The target was a DUF1659 domain-containing protein from Clostridium chauvoei, and the sequence used may represent just one of its domains.

Target sequence: MAATSELVKNSLKLSYLVGEKKTKTQSFKNIAESATDDQLVELSDGIEKLLAHSVETVRKEQIFKISKGI

The binder was an antibody Fv, with a heavy chain (HC) and a light chain (LC) each numbered sequentially.

Starting design: VH: QVQLKQSGAELMKPGASVKISCKATGYSIYSEFMEWVKQRPGHGLEWIGEIYPKRDKINYNEKFKGKATLTADTSSNTAYMQLSSLTSEDSAVYYCARDWFDPDLEESVRTIGFWGQGTSVTVSS VL: DIQLTQSPASLSASVGETVTITCRASGNNDDGVAWYQQKQGKSPQLLVYNTNNLMDGVPSRFSGSGSGTQYSLKINSLQPEDFGNYYCQHTYKNIYTFGGGTKLELK

The two are predicted to dock like this:
């Protein structure tokens, strides 16, 4: 019986400088599983143009539920 | 694996200039701050300045303005620091280092996270 | 500018002891401090950030505390690998400022 893995949380996290040495991180939940890293970077670049701040880090955060096989 | 590899030790004459390289592997320096730090025996650590290539942002400690010049070459993933008009006061170990912050916090104060191995500069009398 | 005063400058201790290193800032900016360890002939390593958050892989015998102008690094049950130099670091505006350092030596 093989274990299974189900994606239960898919989030994009953008970190940006909001002062001289302070960094804030904003989380965007419910990112499509099919979204590519290139698409996430493009989205980040677009958001950066609208921010008063420079985006420093783009992260994808995924949480999986692991289940015992039947 | 993230590494910062600095150029080798330098023995210099007073009045000369020296350029220290810091090659990053395992990540891109383009959208990361690179810090530079001086350490003299008995004097602890002194922050020299930082460079952020993506925005062409360079911040210097006022003490090192005119002494240090920070540059970066993103095509070779290498940061540089040039020290000019060398004196015995410039004899030290110089570090490059990557900034770090905790992305799991909503707000994190930046700090100096990952350090190169150091470059020893000795200025003769 | 904010100065950082580290105390003590030198400290002798035995394996298994608990030691505390302090860092006093000349002014309050609420940004906290970081702590670095530097062993002989090695680069500094970040131990603690934001006053009391441990870097991954740092043993739980290390702990940071403080607020305002007074900060501490505590090392419980010293191990042989803990001897070396310790620096606090403060961020004010766009400037990193280091304390003078504390040399922790085996008694």
């Amino acid at each position: 019986m093989a274990a299974t893995s189900e994606l239960v949380k898919n989030s994009l996290k953008l970190s940006y400088l909001v002062g001289e040495k302070k960094t804030k991180t904003q989380s965007f939940k419910n990112i499509a599983e099919s979204a590519t890293d290139d698409q996430l970077v493009e989205l980040s670049d677009g958001i950066e143009k609208l921010l008063a701040h420079s985006v420093e880090t783009v992260r994808k955060e995924q949480i999986f539920k692991i289940s015992k096989g039947i | 694996q993230v590494q910062l590899k600095q150029s080798g030790a330098e023995l210099m004459k007073p009045g000369a200039s020296v350029k220290i390289s810091c090659k990053a592997t395992g990540y891109s320096i383009y959208s990361e701050f690179m810090e530079w730090v001086k350490q003299r025996p008995g004097h602890g650590l002194e922050w020299i300045g930082e460079i952020y290539p993506k925005r062409d942002k360079i911040n210097y400690n006022e003490k090192f303005k005119g002494k240090a010049t920070l540059t970066a070459d993103t095509s070779s993933n290498t940061a540089y620091m040039q020290l000019s008009s060398l004196t015995s006061e410039d004899s030290a170990v110089y570090y490059c280092a990557r900034d770090w912050f905790d992305p799991d916090l909503e707000e994190s104060v930046r700090t100096i996270g990952f350090w190169g191995q150091g470059t020893s500069v000795t200025v003769s009398s | 500018d904010i100065q950082l005063t580290q105390s003590p400058a030198s400290l002798s201790a035995s394996v298994g002891e608990t030691v505390t290193i302090t860092c006093r800032a000349s002014g309050n900016n609420d940004d906290g401090v970081a702590w670095y360890q530097q062993k002989q002939g090695k680069s500094p390593q970040l131990l603690v950030y934001n006053t009391n958050n441990l870097m991954d892989g740092v043993p739980s015998r290390f702990s940071g505390s403080g607020s305002g102008t007074q900060y501490s690094l505590k090392i419980n049950s010293l191990q042989p690998e803990d001897f070396g130099n310790y620096y606090c670091q403060h961020t004010y505006k766009n400037i990193y400022t280091f304390g003078g350092g504390t040399k922790l030596e085996l008694k």

The site on the target comprised strand residues S15, L17, K22 to T25, E56, T57 and R59, loop residues E20, K21, S54 and V55, and the helical E48. All structures and outcomes were computed, and none was measured by experiment. Each variant was built on and compared with the best design so far, called the reference.

The first variant combined HC S31→Q in CDR-H1 with LC D31→N in CDR-L1 and LC T91→V in CDR-L3. The starting design had no reliable pose from which to read the old contacts. Predicted binding improved, and this variant became the reference. HC Q31 lay against target E56 and hydrogen-bonded to its backbone, LC V91 packed against target K21, and LC N31 grazed target E20 and K22. Glutamine's longer reach and valine's nonpolar surface may both have helped.

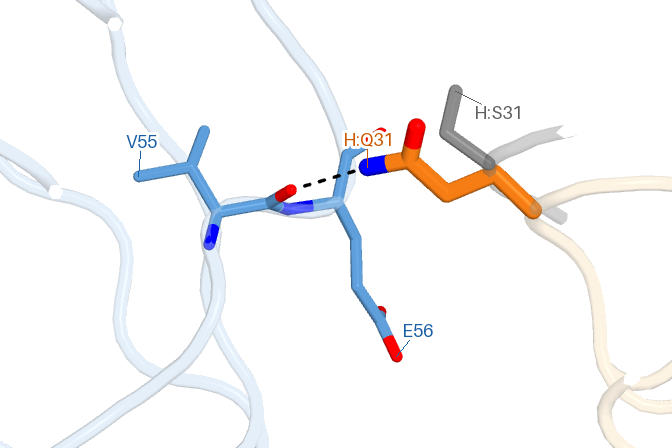
HC S31→Q is shown near target V55 and E56, with the old side chain gray, the new one orange and target residues blue. Here and below, any dashes link polar atoms that lie close in one sampled model; only those that persist from model to model count as bonds in the text.

HC R55→G in CDR-H2 was paired with LC K93→R in CDR-L3. The arginine had rested on target S54, and the lysine had brushed target E20. Carrying these mutations, the binder was predicted to bind like the reference, which was retained. HC G55 made no lasting contact and LC R93 still only brushed E20, while LC N94 gained packing there. The arginine's contact with S54 apparently mattered little, or its loss was offset.

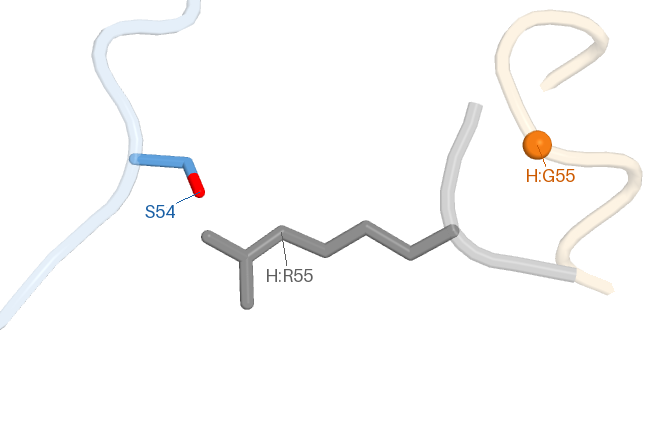
HC R55→G is shown beside target S54.

HC R110→M in CDR-H3 came with LC I95→T in CDR-L3. The arginine had packed against target L17 and K21, with a backbone hydrogen bond to K21, a hydrogen bond to T23 and a salt bridge to E56. The isoleucine had no stable contact. In the model this variant was about as good a binder as the reference, and it was set aside. HC M110 kept the packing and backbone bond and also lay against T23, while LC T95 stayed clear of the target. Elsewhere, HC F33 packed on target K21, HC E35 formed a salt bridge with it, and HC K54 bonded to the backbone of target V55. These gains may have balanced arginine's lost polar contacts.

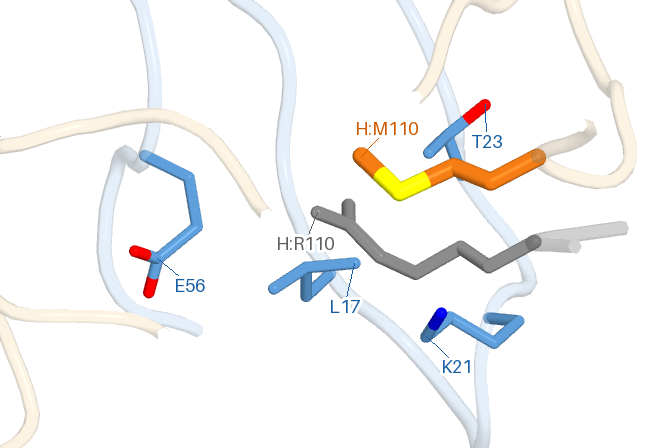
HC R110→M is shown among target L17, K21, T23 and E56.

Next, HC R55→L was combined with HC E107→M in CDR-H3. The arginine had leaned on target S54, and the glutamate had only skimmed target T23. The binder's predicted hold tightened, and both mutations were carried forward. HC L55 made scant contact with S54, but HC M107 packed against target V18 and K24. Methionine suits a valine and the hydrocarbon stem of a lysine, making it the likelier contributor, although it was not tested alone.

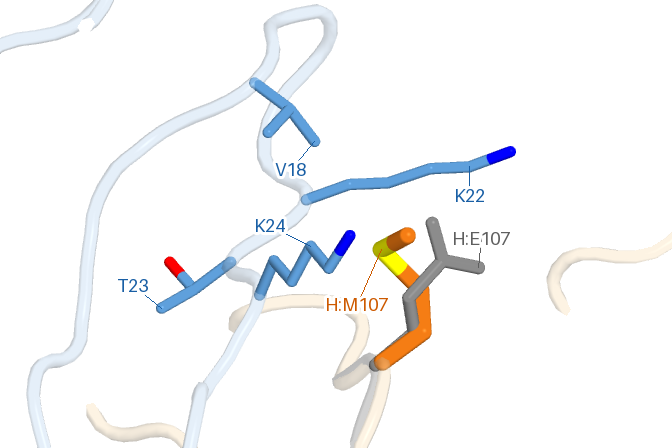
HC E107→M is shown near target V18, K22, T23 and K24.

HC Q31→K was tried with two CDR-H3 mutations, HC D99→R and HC V109→L. The glutamine had hydrogen-bonded to the backbone of target V55 and E56, the aspartate had sat near the like-charged E56, and the valine had packed on target K22. The combination made for a far worse predicted binder and was dropped. No dependable pose remained to explain why. Adding positive charge near E56 might look attractive, but it could also have repelled the lysines of this site.

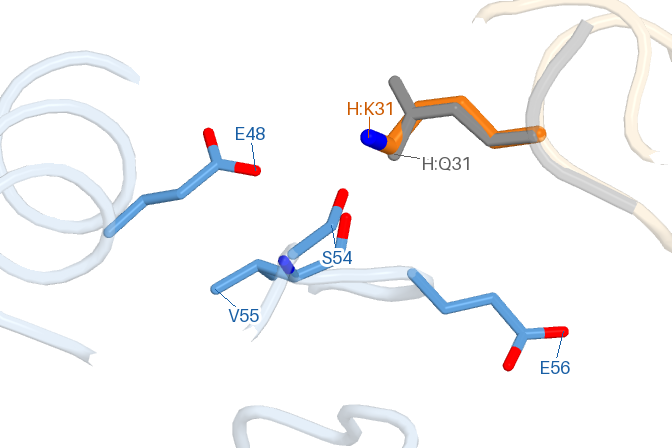
HC Q31→K is overlaid on the reference pose near target E48, S54, V55 and E56.

HC P103→I and HC D104→V changed adjacent CDR-H3 residues. The proline had packed against target R59, while the aspartate had formed a salt bridge with target K13 and lain near the like-charged E61. Computed binding weakened, and the reference stood. HC I103 still packed on R59, but HC V104 had no persistent contact. The lost salt bridge was a plausible cause, as was the loss of proline's restraint on the loop.

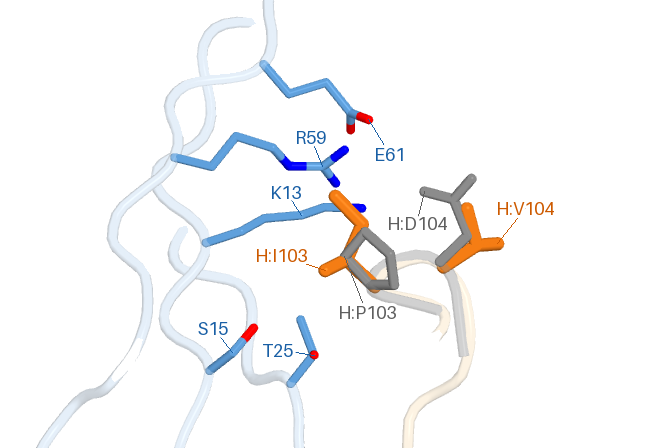
HC P103→I and HC D104→V are shown with target K13, S15, T25, R59 and E61.

Another variant joined HC L55→M, HC F101→N in CDR-H3 and LC N94→I in CDR-L3. The leucine had grazed target S54, and the phenylalanine had packed on target S15 and T23. The asparagine had lain against target E20 and hydrogen-bonded with both E20 and K21. This binder was predicted to bind worse than the reference and was not kept. Its pose was uncertain. A small polar residue probably could not cover the strand surface as the aromatic ring had, though the other mutations may have contributed.

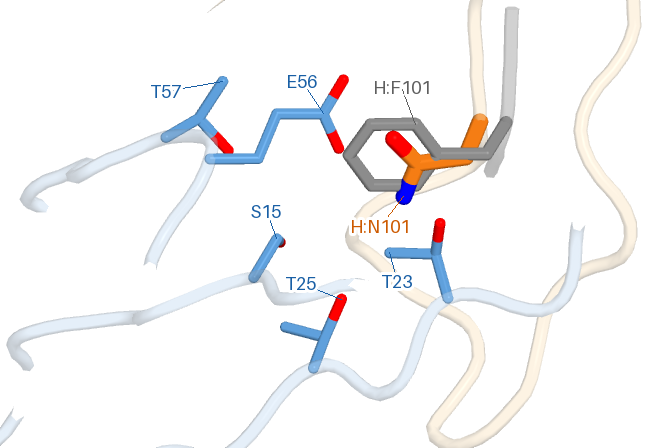
HC F101→N is shown with target S15, T23, T25, E56 and T57.

HC Q31→F accompanied HC S108→W in CDR-H3. The glutamine had bonded to the backbone of target V55 and E56, and the serine had shared a backbone-to-backbone hydrogen bond with target T23. The variant was a much poorer binder in the prediction, and it was discarded. No reliable pose emerged. Phenylalanine cannot reproduce glutamine's side-chain hydrogen bonds, and tryptophan may have been too bulky where the two backbones met.

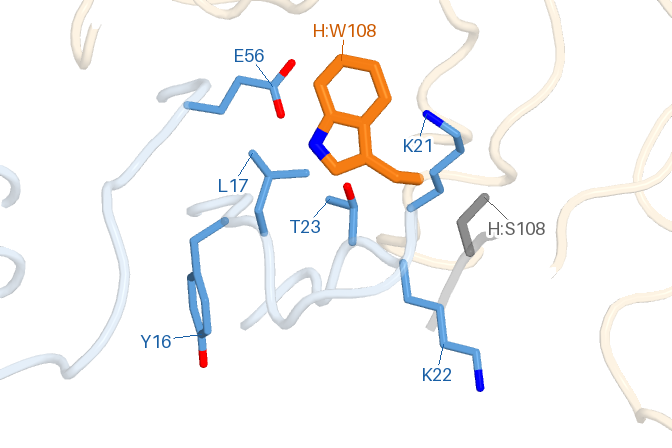
HC S108→W is overlaid on the reference pose among target Y16, L17, K21, K22, T23 and E56.

LC N94→A and LC I95→S both shortened CDR-L3 side chains. The asparagine had packed on target E20 and hydrogen-bonded with E20 and K21, while the isoleucine had just reached K21. The modelled hold on the target was essentially unchanged, so the reference stayed. Both new residues touched this target loop only lightly. HC Y52 gained packing on target E56, HC E32 and D99 were no longer close to that like charge, and HC W47 lost its packing on K21. The asparagine's bonds therefore seemed dispensable, or were compensated.

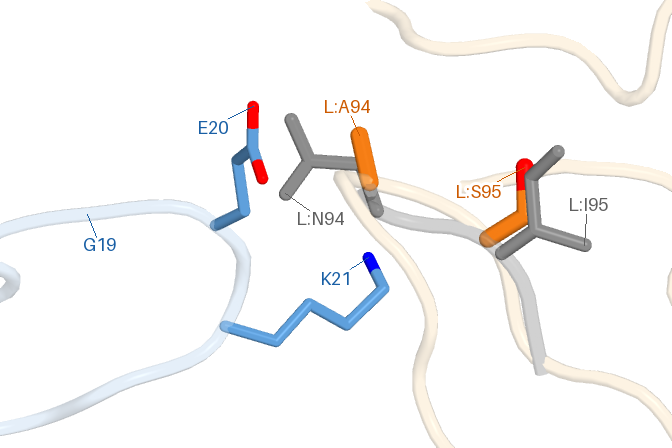
LC N94→A and LC I95→S are shown beside target G19, E20 and K21.

In CDR-H3, HC L105→H was paired with HC V109→A. The leucine had made glancing contact with target T25, and the valine had packed on target K22. These mutations made for a worse predicted binder and were left behind. The pose could not be assigned with confidence. Alanine may have offered K22 too little surface, but an effect of the histidine could not be excluded.

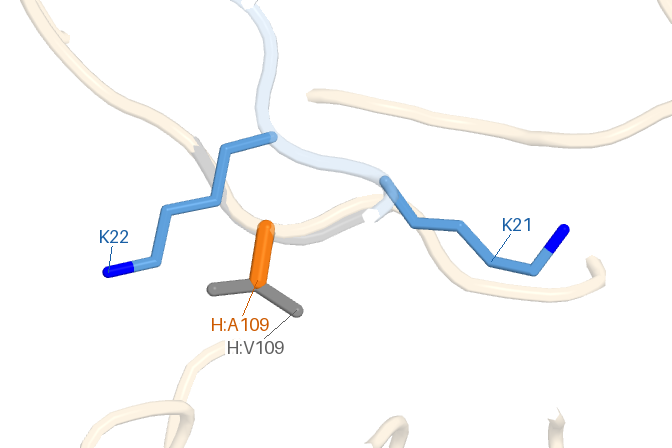
HC V109→A is shown near target K21 and K22.

HC R110→M returned, this time with HC K57→T in CDR-H2. The lysine had no stable contact, while the arginine still packed on target L17 and K21 and made polar contacts with K21, T23 and E56. Predicted binding improved, giving a new reference. HC T57 stayed off the target, and HC M110 packed on L17, K21 and T23 and kept the backbone bond to K21. HC F33 and E35 again engaged K21, HC W47 left it, HC Y52 hydrogen-bonded to E56, and HC E32 and D99 no longer crowded that acid. Removing arginine's charge may have made the surroundings of K21 more hospitable. However, the same mutation had been neutral earlier, in a different background and with a different partner, so it could not take sole credit.

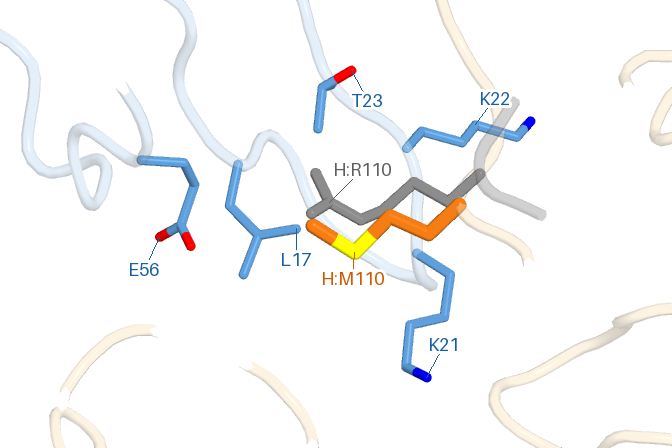
HC R110→M is shown with target L17, K21, K22, T23 and E56.

HC D104→N, HC E106→D and HC S108→R were then made together in CDR-H3. The aspartate now formed a salt bridge with target R59, while the glutamate and serine paired their backbones with those of target T25 and T23, respectively. The binder was predicted to bind far worse, and the reference was kept. No trustworthy pose was found. Asparagine removed the charge facing R59, and a long cationic residue at HC 108 may have disturbed the pairing with a lysine-rich strand.

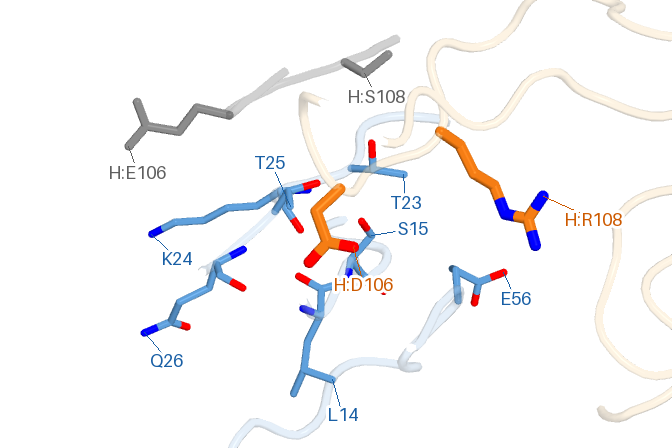
HC E106→D and HC S108→R are overlaid on the reference pose near target S15, T23, K24, T25 and E56.

HC D104→A was combined with LC K93→G. The aspartate had been salt-bridged to target R59, and the lysine had only brushed target E20. By computation the variant was a far worse binder, and it was rejected. Its pose was unresolved. Every variant lacking the acid at HC 104 had fared worse, which suggested that the charge mattered, although each carried other mutations and glycine here may have loosened CDR-L3.

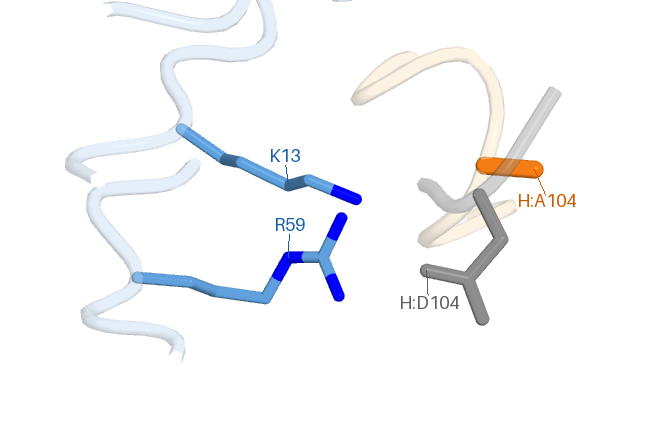
HC D104→A is overlaid on the reference pose near target K13 and R59.

HC F101→Q came with HC V109→W. The phenylalanine had covered target S15, T23, E56 and T57, and the valine had lightly touched target K21 and K22. The predicted hold loosened sharply, and neither mutation was retained. There was no convincing pose to inspect. A polar replacement for the ring had again accompanied a loss, as had every replacement of HC V109, whether larger or smaller. Both positions may have needed a particular shape.

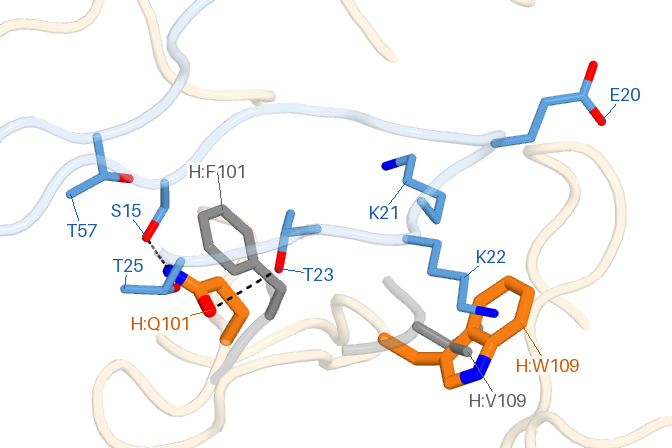
HC F101→Q and HC V109→W are shown with target S15, K21, K22, T23, T25 and T57.

HC E32→G in CDR-H1 was paired with HC L105→A. The glutamate had no lasting contact in the reference, and the leucine had hydrogen-bonded to target T25 through its backbone. The pair made for a better predicted binder, which became the reference. HC A105 kept the backbone bond, and HC G32 grazed target E56. HC Q31 shifted its hydrogen bond from the backbone of E56 to the side chain, and HC Y52 gained packing there. Removing a nearby acid may have let these residues settle around E56, while the leucine side chain appeared unnecessary.

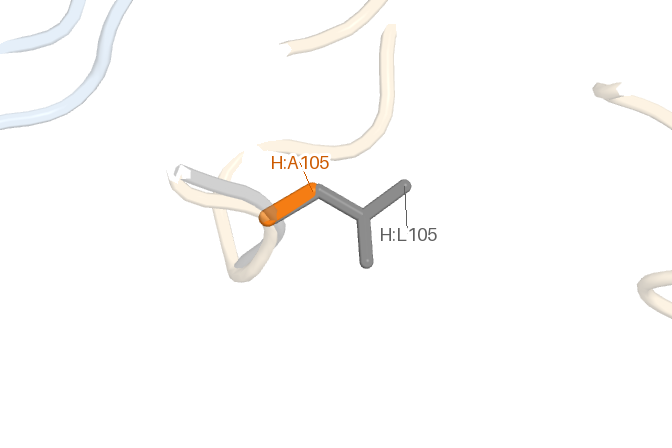
HC L105→A is shown, with no target residue close enough to be drawn.

This last variant was the best overall. It carried HC S31→Q, E32→G, R55→L, K57→T, L105→A, E107→M and R110→M, together with LC D31→N and T91→V. It was predicted to bind far better than the starting design, with moderate confidence in the modelled interface.

Final design: VH: QVQLKQSGAELMKPGASVKISCKATGYSIYQGFMEWVKQRPGHGLEWIGEIYPKLDTINYNEKFKGKATLTADTSSNTAYMQLSSLTSEDSAVYYCARDWFDPDAEMSVMTIGFWGQGTSVTVSS VL: DIQLTQSPASLSASVGETVTITCRASGNNDNGVAWYQQKQGKSPQLLVYNTNNLMDGVPSRFSGSGSGTQYSLKINSLQPEDFGNYYCQHVYKNIYTFGGGTKLELK

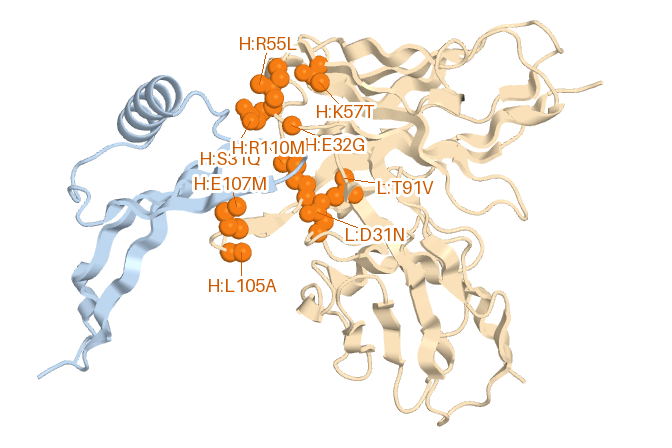
The whole final complex is shown with the target pale blue, the binder pale orange and side chains that differ from the start as orange spheres.

Taken together, the predictions favored a CDR-H3 that lay along the target strand, with HC E106 and S108 pairing their backbones with target T25 and T23. They favored an aromatic ring at HC 101 over target S15, T23, E56 and T57, and proline and an acid at HC 103 and 104 facing target R59. Flexible nonpolar side chains suited HC 107, against target K24, and HC 110, against target L17, K21 and T23.

Target K21 was best served in the models by a pocket of acids (HC E35, E50 and D99), nonpolar walls (HC F33, HC M110 and LC V91) and a hydrogen bond from LC Y96. Around target S54 to E56, the predictions favored hydrogen-bonding side chains such as HC Q31 and Y52, with HC K54 reaching the acidic target E48. HC 55 and LC 93 to 95 tolerated some substitutions.

The predictions argued against neutralizing HC D104, making HC 101 polar, placing bulk at HC 108, resizing HC V109, reversing the charge at HC 99, or replacing HC Q31 with lysine or phenylalanine. Because mutations were always tested in groups, each of these preferences remained an inference.